Side-chain substitutions in a nanobody designed against a DUF551 protein

The starting design is a 126-residue nanobody (VHH) that sits across the strands and neighbouring loops of a DUF551 domain-containing protein from Enterobacterales. All structures and binding effects here are computed, not measured, and may be mistaken.

Target sequence: MNDNNYHGMQWVSVDKRLPKPIYPEKYLTLLLCLNSRTFVCGGYEEDKFWLDGNELDNVTHWQYVPLTPERGGIVEK

Starting design: EVQLVESGGGLVQPGGSLRLSCAASGRIFNIVFMAWYRQAPGKGRELVAGIFNSGYTIYADSVKGRFTISRDNAKNTLYLQMNSLRPEDTAVYYCAAYEVVPRGSGGGRRHEKSYWGQGTLVTVSS

Here is the predicted structure of the unmutated complex.
Amino acid sequence: MNDNNYHGMQWVSVDKRLPKPIYPEKYLTLLLCLNSRTFVCGGYEEDKFWLDGNELDNVTHWQYVPLTPERGGIVEK
Amino acid sequence: EVQLVESGGGLVQPGGSLRLSCAASGRIFNIVFMAWYRQAPGKGRELVAGIFNSGYTIYADSVKGRFTISRDNAKNTLYLQMNSLRPEDTAVYYCAAYEVVPRGSGGGRRHEKSYWGQGTLVTVSS
């Protein structure tokens, strides 16, 4: 049983583990939980979380999300 | 840009229902996630429900089983069906959309951008 279900409703605490980007771009779009209270759609790059060009310092949990390729799922080299 | 216009708010008794609508227009092709947030007086803005372009939905624990988010792709309209309303659901409800601009043939950086409507007031009063 995996508690890290990519398309499920399960949240992963940043204290347990961080997301693993897909090479070569290393940038992920994720669902993020802020202060254990609210959710945003943001990015993960360089071991940091981002939204609207700003680093988010209050992410408590994250979840992989099902994006279509033409909407940001795949990065070409 | 992306424009979002909410409607459907109003005054309702506890136990009642409302359906909120959010019409999206403009550069909507790259919108990957749409959501409803709410802000009660003196409180921070919190996510109520969201829907990804894949159809995947999320809900705040406080509204699960009572609220349903949906999207009509033909009309580019996001809906929130709110049932069994309670006084604590009183808030200004905001529609939000998240654009993800992938790295394209032009080499631009991938990033996320959020867009917000003006809000629609929902009052649940005994």

Numbering is sequential along each chain and follows no antibody scheme. The binder's framework meets the strand carrying target F39, its CDR1 touches target C41, L67 and R71, and its CDR2 covers a hydrophobic patch around target L31, V65 and L67. CDR3 reaches across to target Y27, T29 and the loop holding L51 and D52. Every substitution is in the binder, and each variant is made from and compared with the current lead, the best design up to that point.

With V100->L in CDR3, predicted affinity rises. Valine only grazes target T29 and R71, while leucine, one carbon longer, rests against target Y27. That extra reach toward an aromatic ring is a likely source of the gain. Elsewhere, binder N53 gains a hydrogen bond to the backbone of target T68, and binder L47 loses its backbone bond to target T38. This variant becomes the current lead.

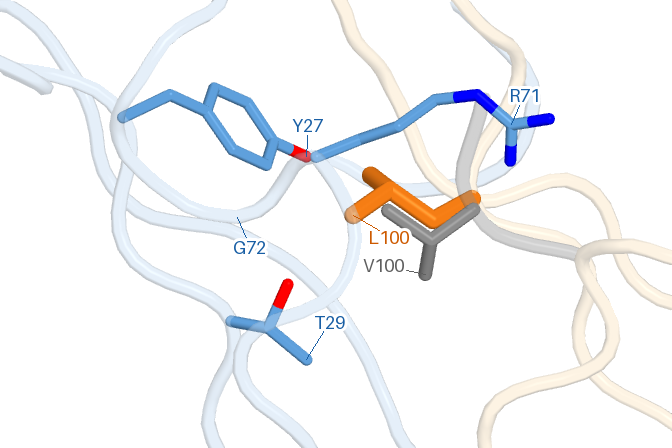
V100->L near target Y27, T29 and R71, with the old side chain in gray, the new one in orange and target residues in blue. Here and below, any dashes link polar atoms that lie close in one sampled model; some don't hold up in repeat predictions, and the text doesn't count them.

E112->R, also in CDR3, makes predicted affinity fall sharply. The glutamate hydrogen-bonds to target Y27, T29 and the backbone of G43, lies against target C41 and G42, and pairs its main chain with that of target D52. The arginine variant cannot be placed reliably. Presumably a long, positive hydrogen-bond donor is a poor fit for a niche that holds a carboxylate.

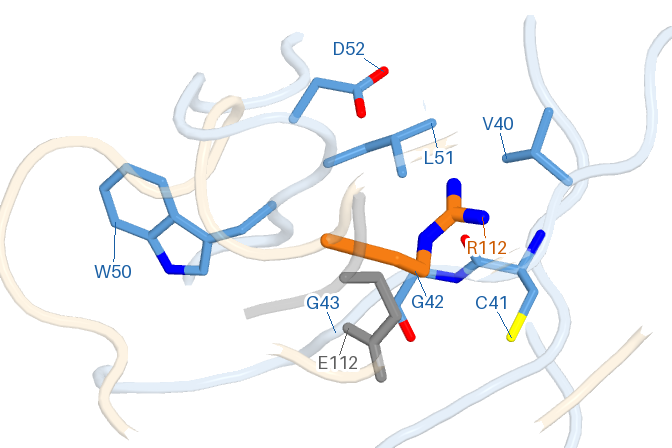
E112->R laid onto the earlier design's pose, near target C41, G42, G43 and D52.

Predicted affinity also falls steeply for S114->Y. This CDR3 serine hydrogen-bonds to target D52 through both its backbone and its hydroxyl. Tyrosine has a hydroxyl too, but at the far end of a large ring, and there may be no room for it. The variant yields no trustworthy bound structure in which to check that.

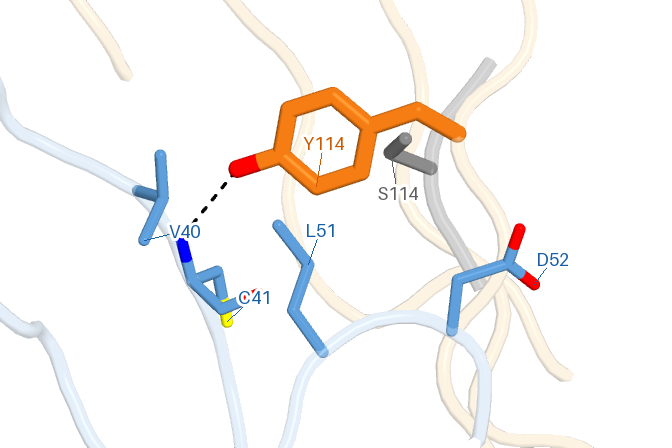
S114->Y beside target V40, C41, L51 and D52.

In CDR1, F33->V brings a large fall in predicted affinity. Both side chains touch target C41, and the other changes look modest: binder L47 regains its bond to target T38, and binder S54 leaves target L67. The contacts alone don't explain the size of the loss, though a broad ring probably covers this strand more fully than valine can.

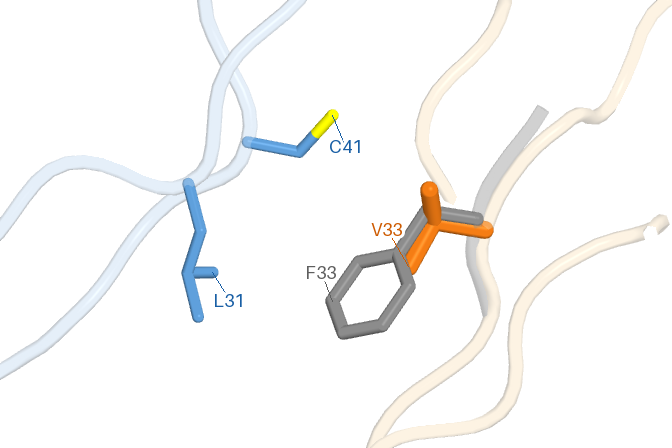
F33->V with target L31 and C41.

When CDR3 carries K113->H, predicted affinity falls. Lysine and histidine each only brush target D52, so no changed contact accounts for it. One possibility is that lysine's positive charge attracts the aspartate from a distance, which a mostly neutral histidine would not do.

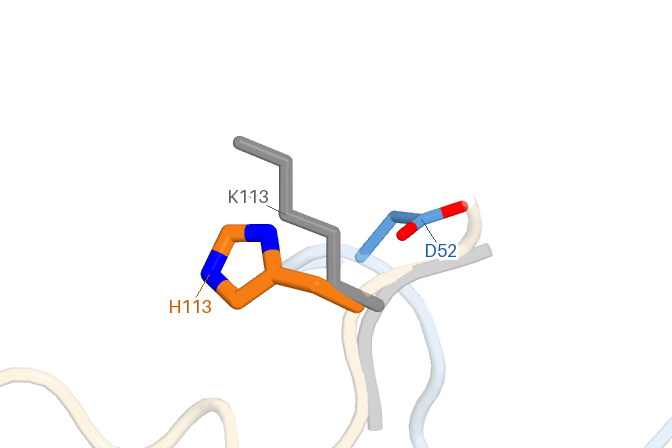
K113->H next to target D52.

R110->L lowers predicted affinity. The CDR3 arginine forms a salt bridge with target E25 and lies against target Y27, whereas leucine makes only glancing contact with target Y27 and R71. Neighbouring binder R109 also loses its hold on target E45 and W50, and binder E112 its backbone bond to target Y27. New contacts elsewhere, including binder L100 against target R71, apparently don't compensate.

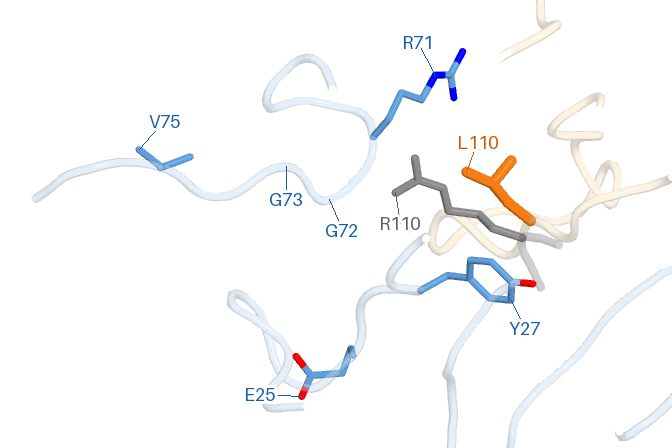
R110->L among target E25, Y27 and R71.

For S114->D, predicted affinity falls a long way. The serine hydroxyl that bonds to target D52 gives way to a carboxylate, putting two negative charges close together. Binder K113 picks up a salt bridge to the same aspartate, but the repulsion and the lost hydrogen bonding seem to outweigh it.

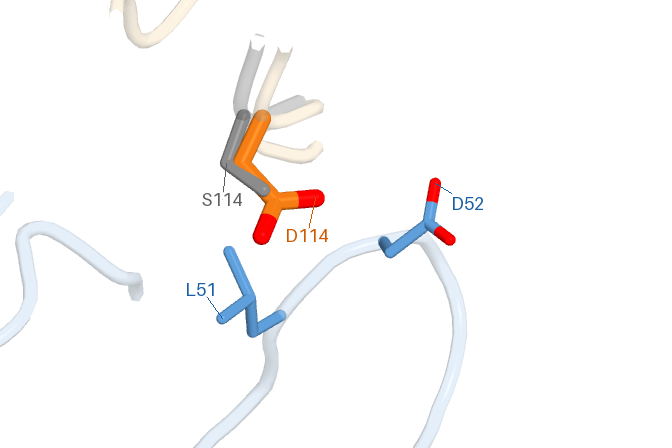
S114->D beside target L51 and D52.

Predicted affinity falls with Y98->V, near the start of CDR3. Tyrosine spans target V40, C41 and L51, a largely nonpolar surface running from strand to loop. Valine reaches only target C41, and binder E112 slips off that cysteine as well. The smaller side chain probably leaves too much of the patch uncovered.

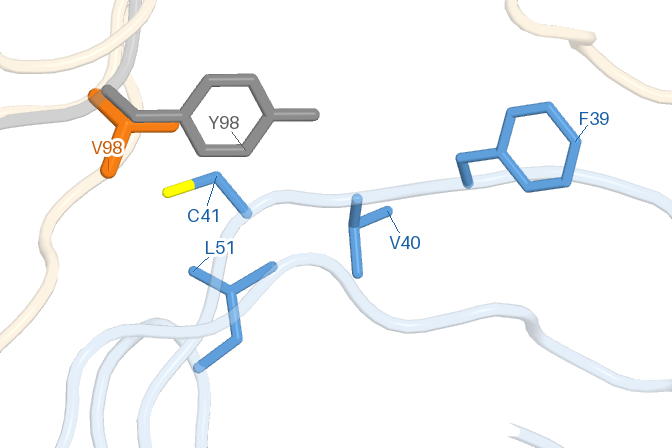
Y98->V with target F39, V40, C41 and L51.

L100->I swaps leucine for its isomer, and predicted affinity falls. Isoleucine gives up the contact with target Y27 and merely skims target T29 and L67. The binder shifts on the target, and its R109 loses the salt bridge to target E45. Since the two side chains are the same size, the position of the branch is the likely difference.

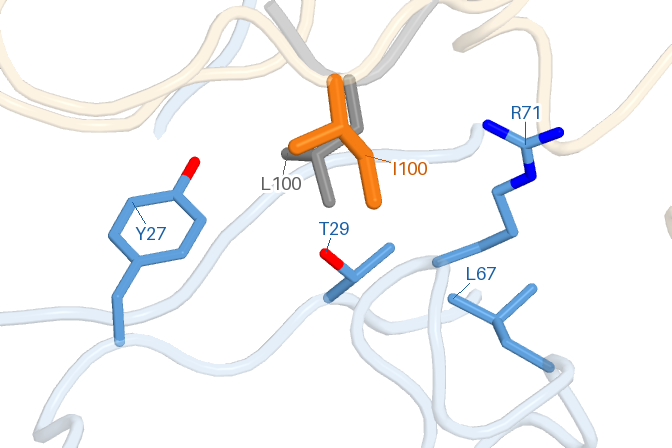
L100->I near target Y27, T29, L67 and R71.

At the same position, L100->M also reduces predicted affinity. Methionine is long enough in principle, yet it misses target Y27 and only just reaches target T29. In CDR2, binder N53 and S54 lose contacts with target T68 and L67 respectively. Alongside valine and isoleucine, this suggests that leucine's forked tip matters more than length or hydrophobicity alone.

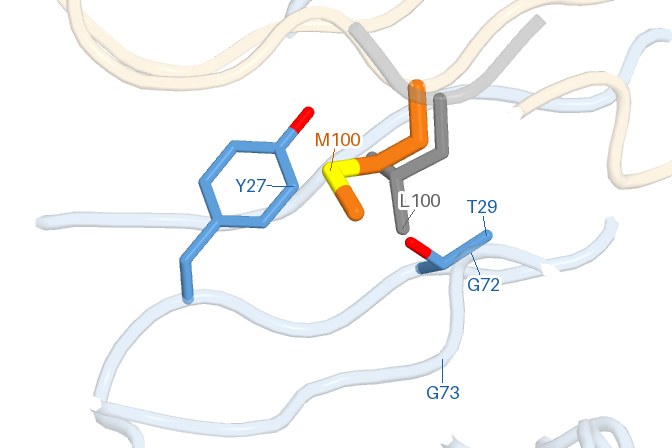
L100->M near target Y27, T29, G72 and G73.

Y98->L sends predicted affinity sharply down. No dependable placement emerges, so it is unclear what remains of the tyrosine's contacts with target V40, C41 and L51. Both aliphatic replacements lose, which points to a preference for the flat ring. Nothing in the contacts says why leucine fares worse than the smaller valine.

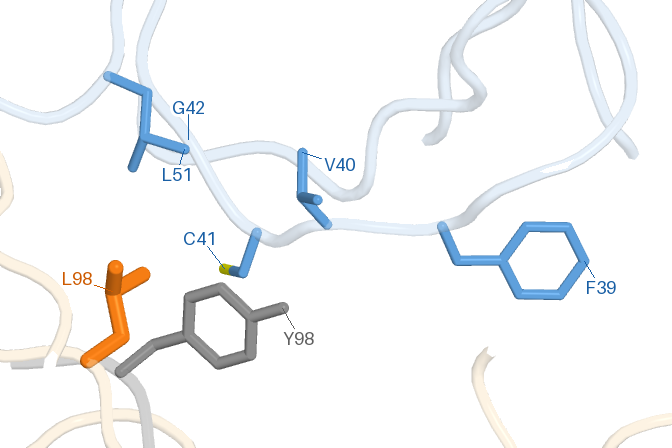
Y98->L with target V40, C41, G42 and L51.

With S114->A, predicted affinity falls. Alanine keeps the backbone hydrogen bond to target D52 and loses only the one made by the hydroxyl, so this is a fairly clean sign that the side-chain bond contributes. The penalty is milder than for tyrosine or aspartate, probably because alanine adds neither bulk nor charge.

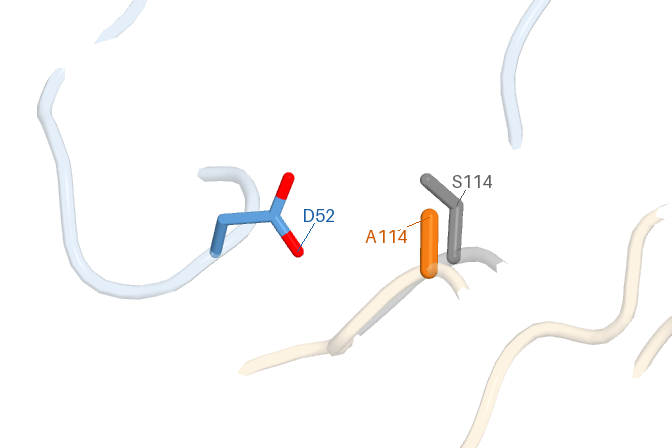
S114->A next to target D52.

H111->T, in CDR3, raises predicted affinity. Histidine sits at the fringe of target Y27 and G53, while threonine settles against G53 and hydrogen-bonds to the target backbone at D52 and G53. Glycine leaves the main chain accessible, which plausibly suits a short side chain with a hydroxyl. Binder E112 loses its contact with target C41, but the variant becomes the current lead, carrying L100 and T111.

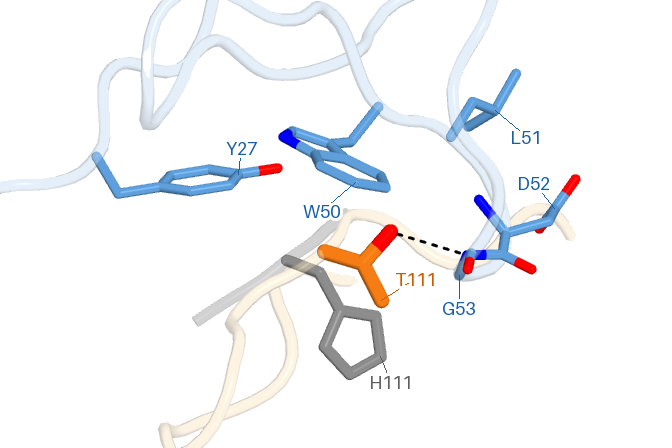
H111->T near target Y27, D52 and G53.

After I28->T in CDR1, predicted affinity is essentially unchanged. Neither residue makes a lasting contact with the target, so trading a hydrophobic side chain for a polar one seems to matter little here. The current lead keeps its isoleucine.

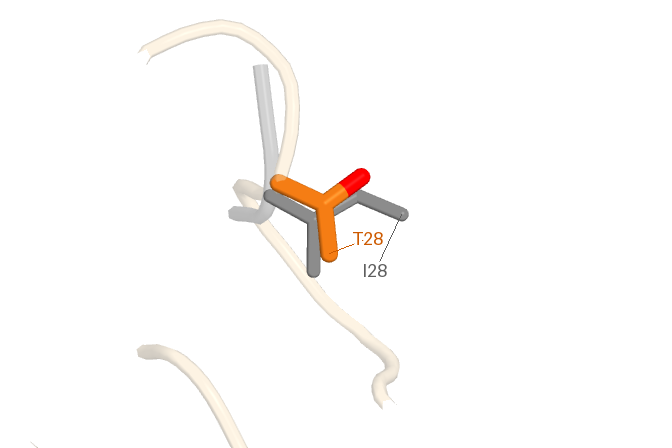
I28->T, with no target residue close enough to be drawn.

Predicted affinity falls heavily with R109->I. In the current lead, this CDR3 arginine forms salt bridges with target E45 and E46 and leans on target W50. Isoleucine finds no stable partner at all. An acidic patch beside a tryptophan probably suits arginine because its flat, charged end can both pair with carboxylates and lie against a ring.

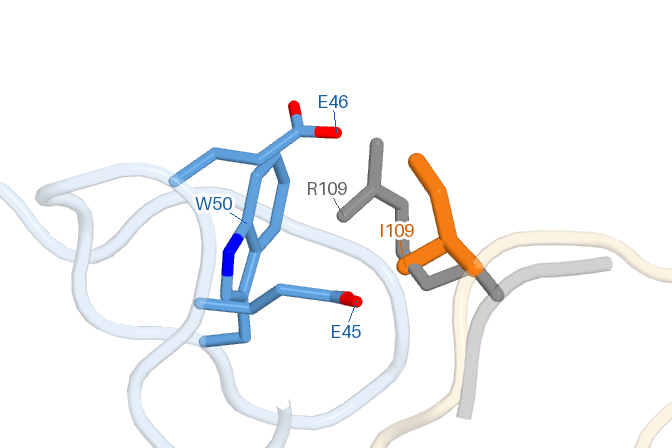
R109->I with target E45, E46 and W50.

Next door, R110->N causes a large fall in predicted affinity. Arginine and asparagine both rest on target Y27, and the only contact lost is between binder Y56 and target M9, so the contacts explain little. The arginine shows no salt bridge to target E25 in this lead. Still, asparagine and leucine both remove a long, positive side chain from an acidic neighbourhood, which may be their shared cost.

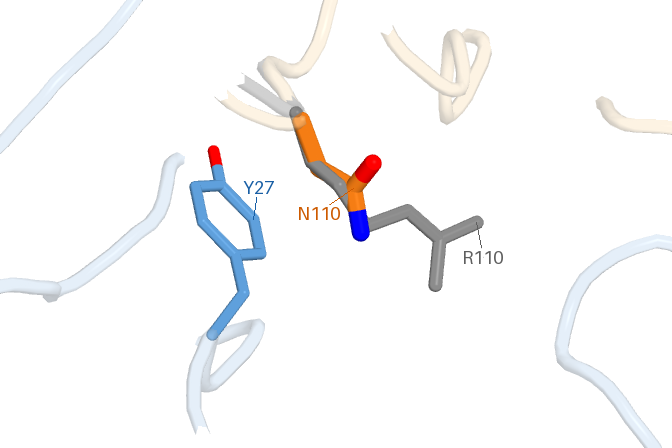
R110->N beside target Y27.

With E99->R in CDR3, predicted affinity rises. Neither side chain holds a contact with the target, so the effect appears indirect. Binder R103 gains a salt bridge to target E46 and contacts with target W50 and G53, while binder R109 lets go of target E45 and W50. The charge reversal may rearrange the loop, improve its overall attraction to the acidic surface, or both. The current lead now carries R99, L100 and T111.

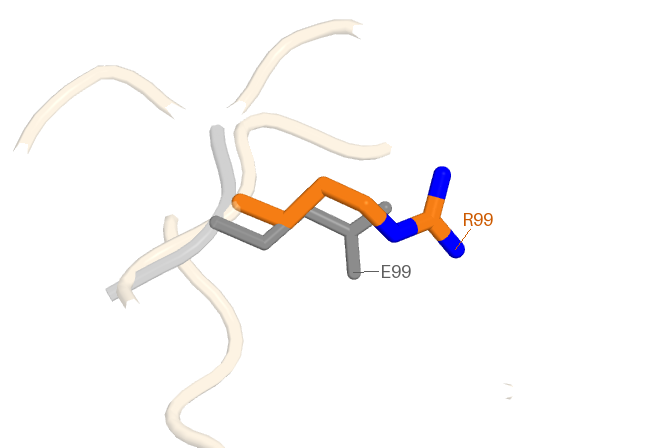
E99->R, with no target residue near enough to be shown.

T111->H restores the starting residue, and predicted affinity falls. Histidine now lies against target D52 and G53 but lacks threonine's hydrogen bonds to their backbone. The binder shifts, and its R103 loses target E46, W50 and G53, although its R109 regains target E45 and CDR2 picks up target Y6 and H7. Threonine is preferred in both backgrounds, which supports a role for those hydrogen bonds.

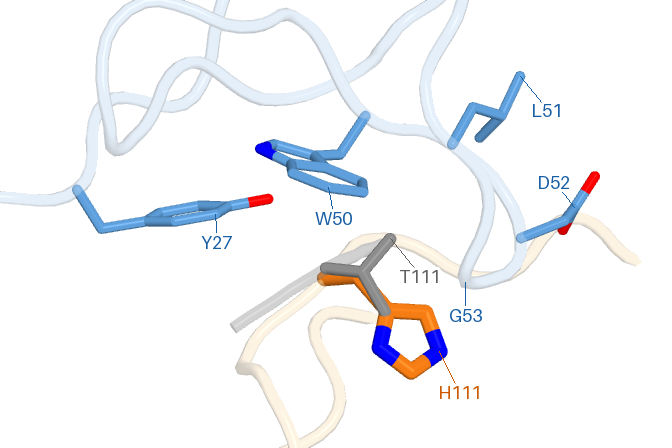
T111->H near target W50, D52 and G53.

E112->D keeps the charge, yet predicted affinity falls. Aspartate retains the contacts with target Y27 and G42 and the main-chain pairing with target D52. Being one carbon shorter, it no longer reaches target T29 or the backbone of G43. The site seems to need a carboxylate held out at glutamate's length.

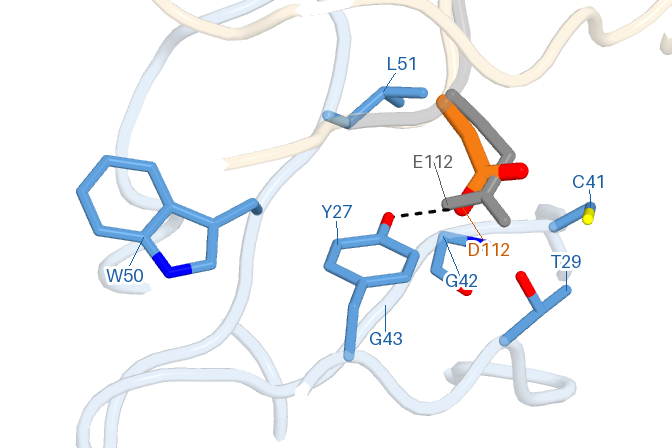
E112->D among target Y27, T29, G42 and G43.

The best design overall combines V100->L, H111->T and E99->R, all in CDR3. Its predicted affinity is far above that of the starting design, and its interface is modelled with confidence.

Final design: EVQLVESGGGLVQPGGSLRLSCAASGRIFNIVFMAWYRQAPGKGRELVAGIFNSGYTIYADSVKGRFTISRDNAKNTLYLQMNSLRPEDTAVYYCAAYRLVPRGSGGGRRTEKSYWGQGTLVTVSS

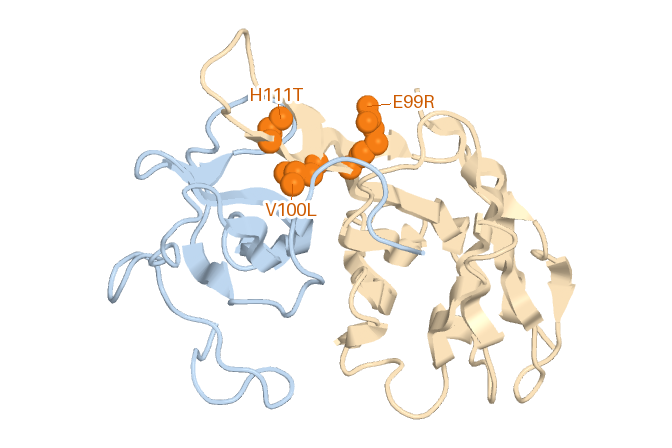
The whole final complex, with the target in pale blue, the binder in pale orange and the side chains that differ from the start as orange spheres.

Against this target, the predictions favor aromatic rings over the strand surface, with binder F33 on target C41 and binder Y98 across target V40, C41 and L51. At binder position 100 they favor leucine, the only residue tried there that settles against target Y27. The framework contacts with target F39 and the CDR2 contacts around target L31 and L67 largely persist, though no variant tests those binder positions.

The polar contacts appear to depend on exact reach. The predictions prefer glutamate at binder 112 for target Y27, T29 and G43, and small hydroxyl residues, binder T111 and S114, for the target loop at D52 and G53. They also favor a positive CDR3. Binder R103 and R109 meet the acidic patch at target E45 and E46, binder R110 lies on target Y27, and binder R99 and K113 seem to help with little or no direct contact.

The changes they disfavor are aliphatic replacements for the rings at binder 33 and 98, bulk or negative charge facing target D52, a shorter or oppositely charged residue at binder 112, and loss of the positive side chains at binder 109, 110 and 113.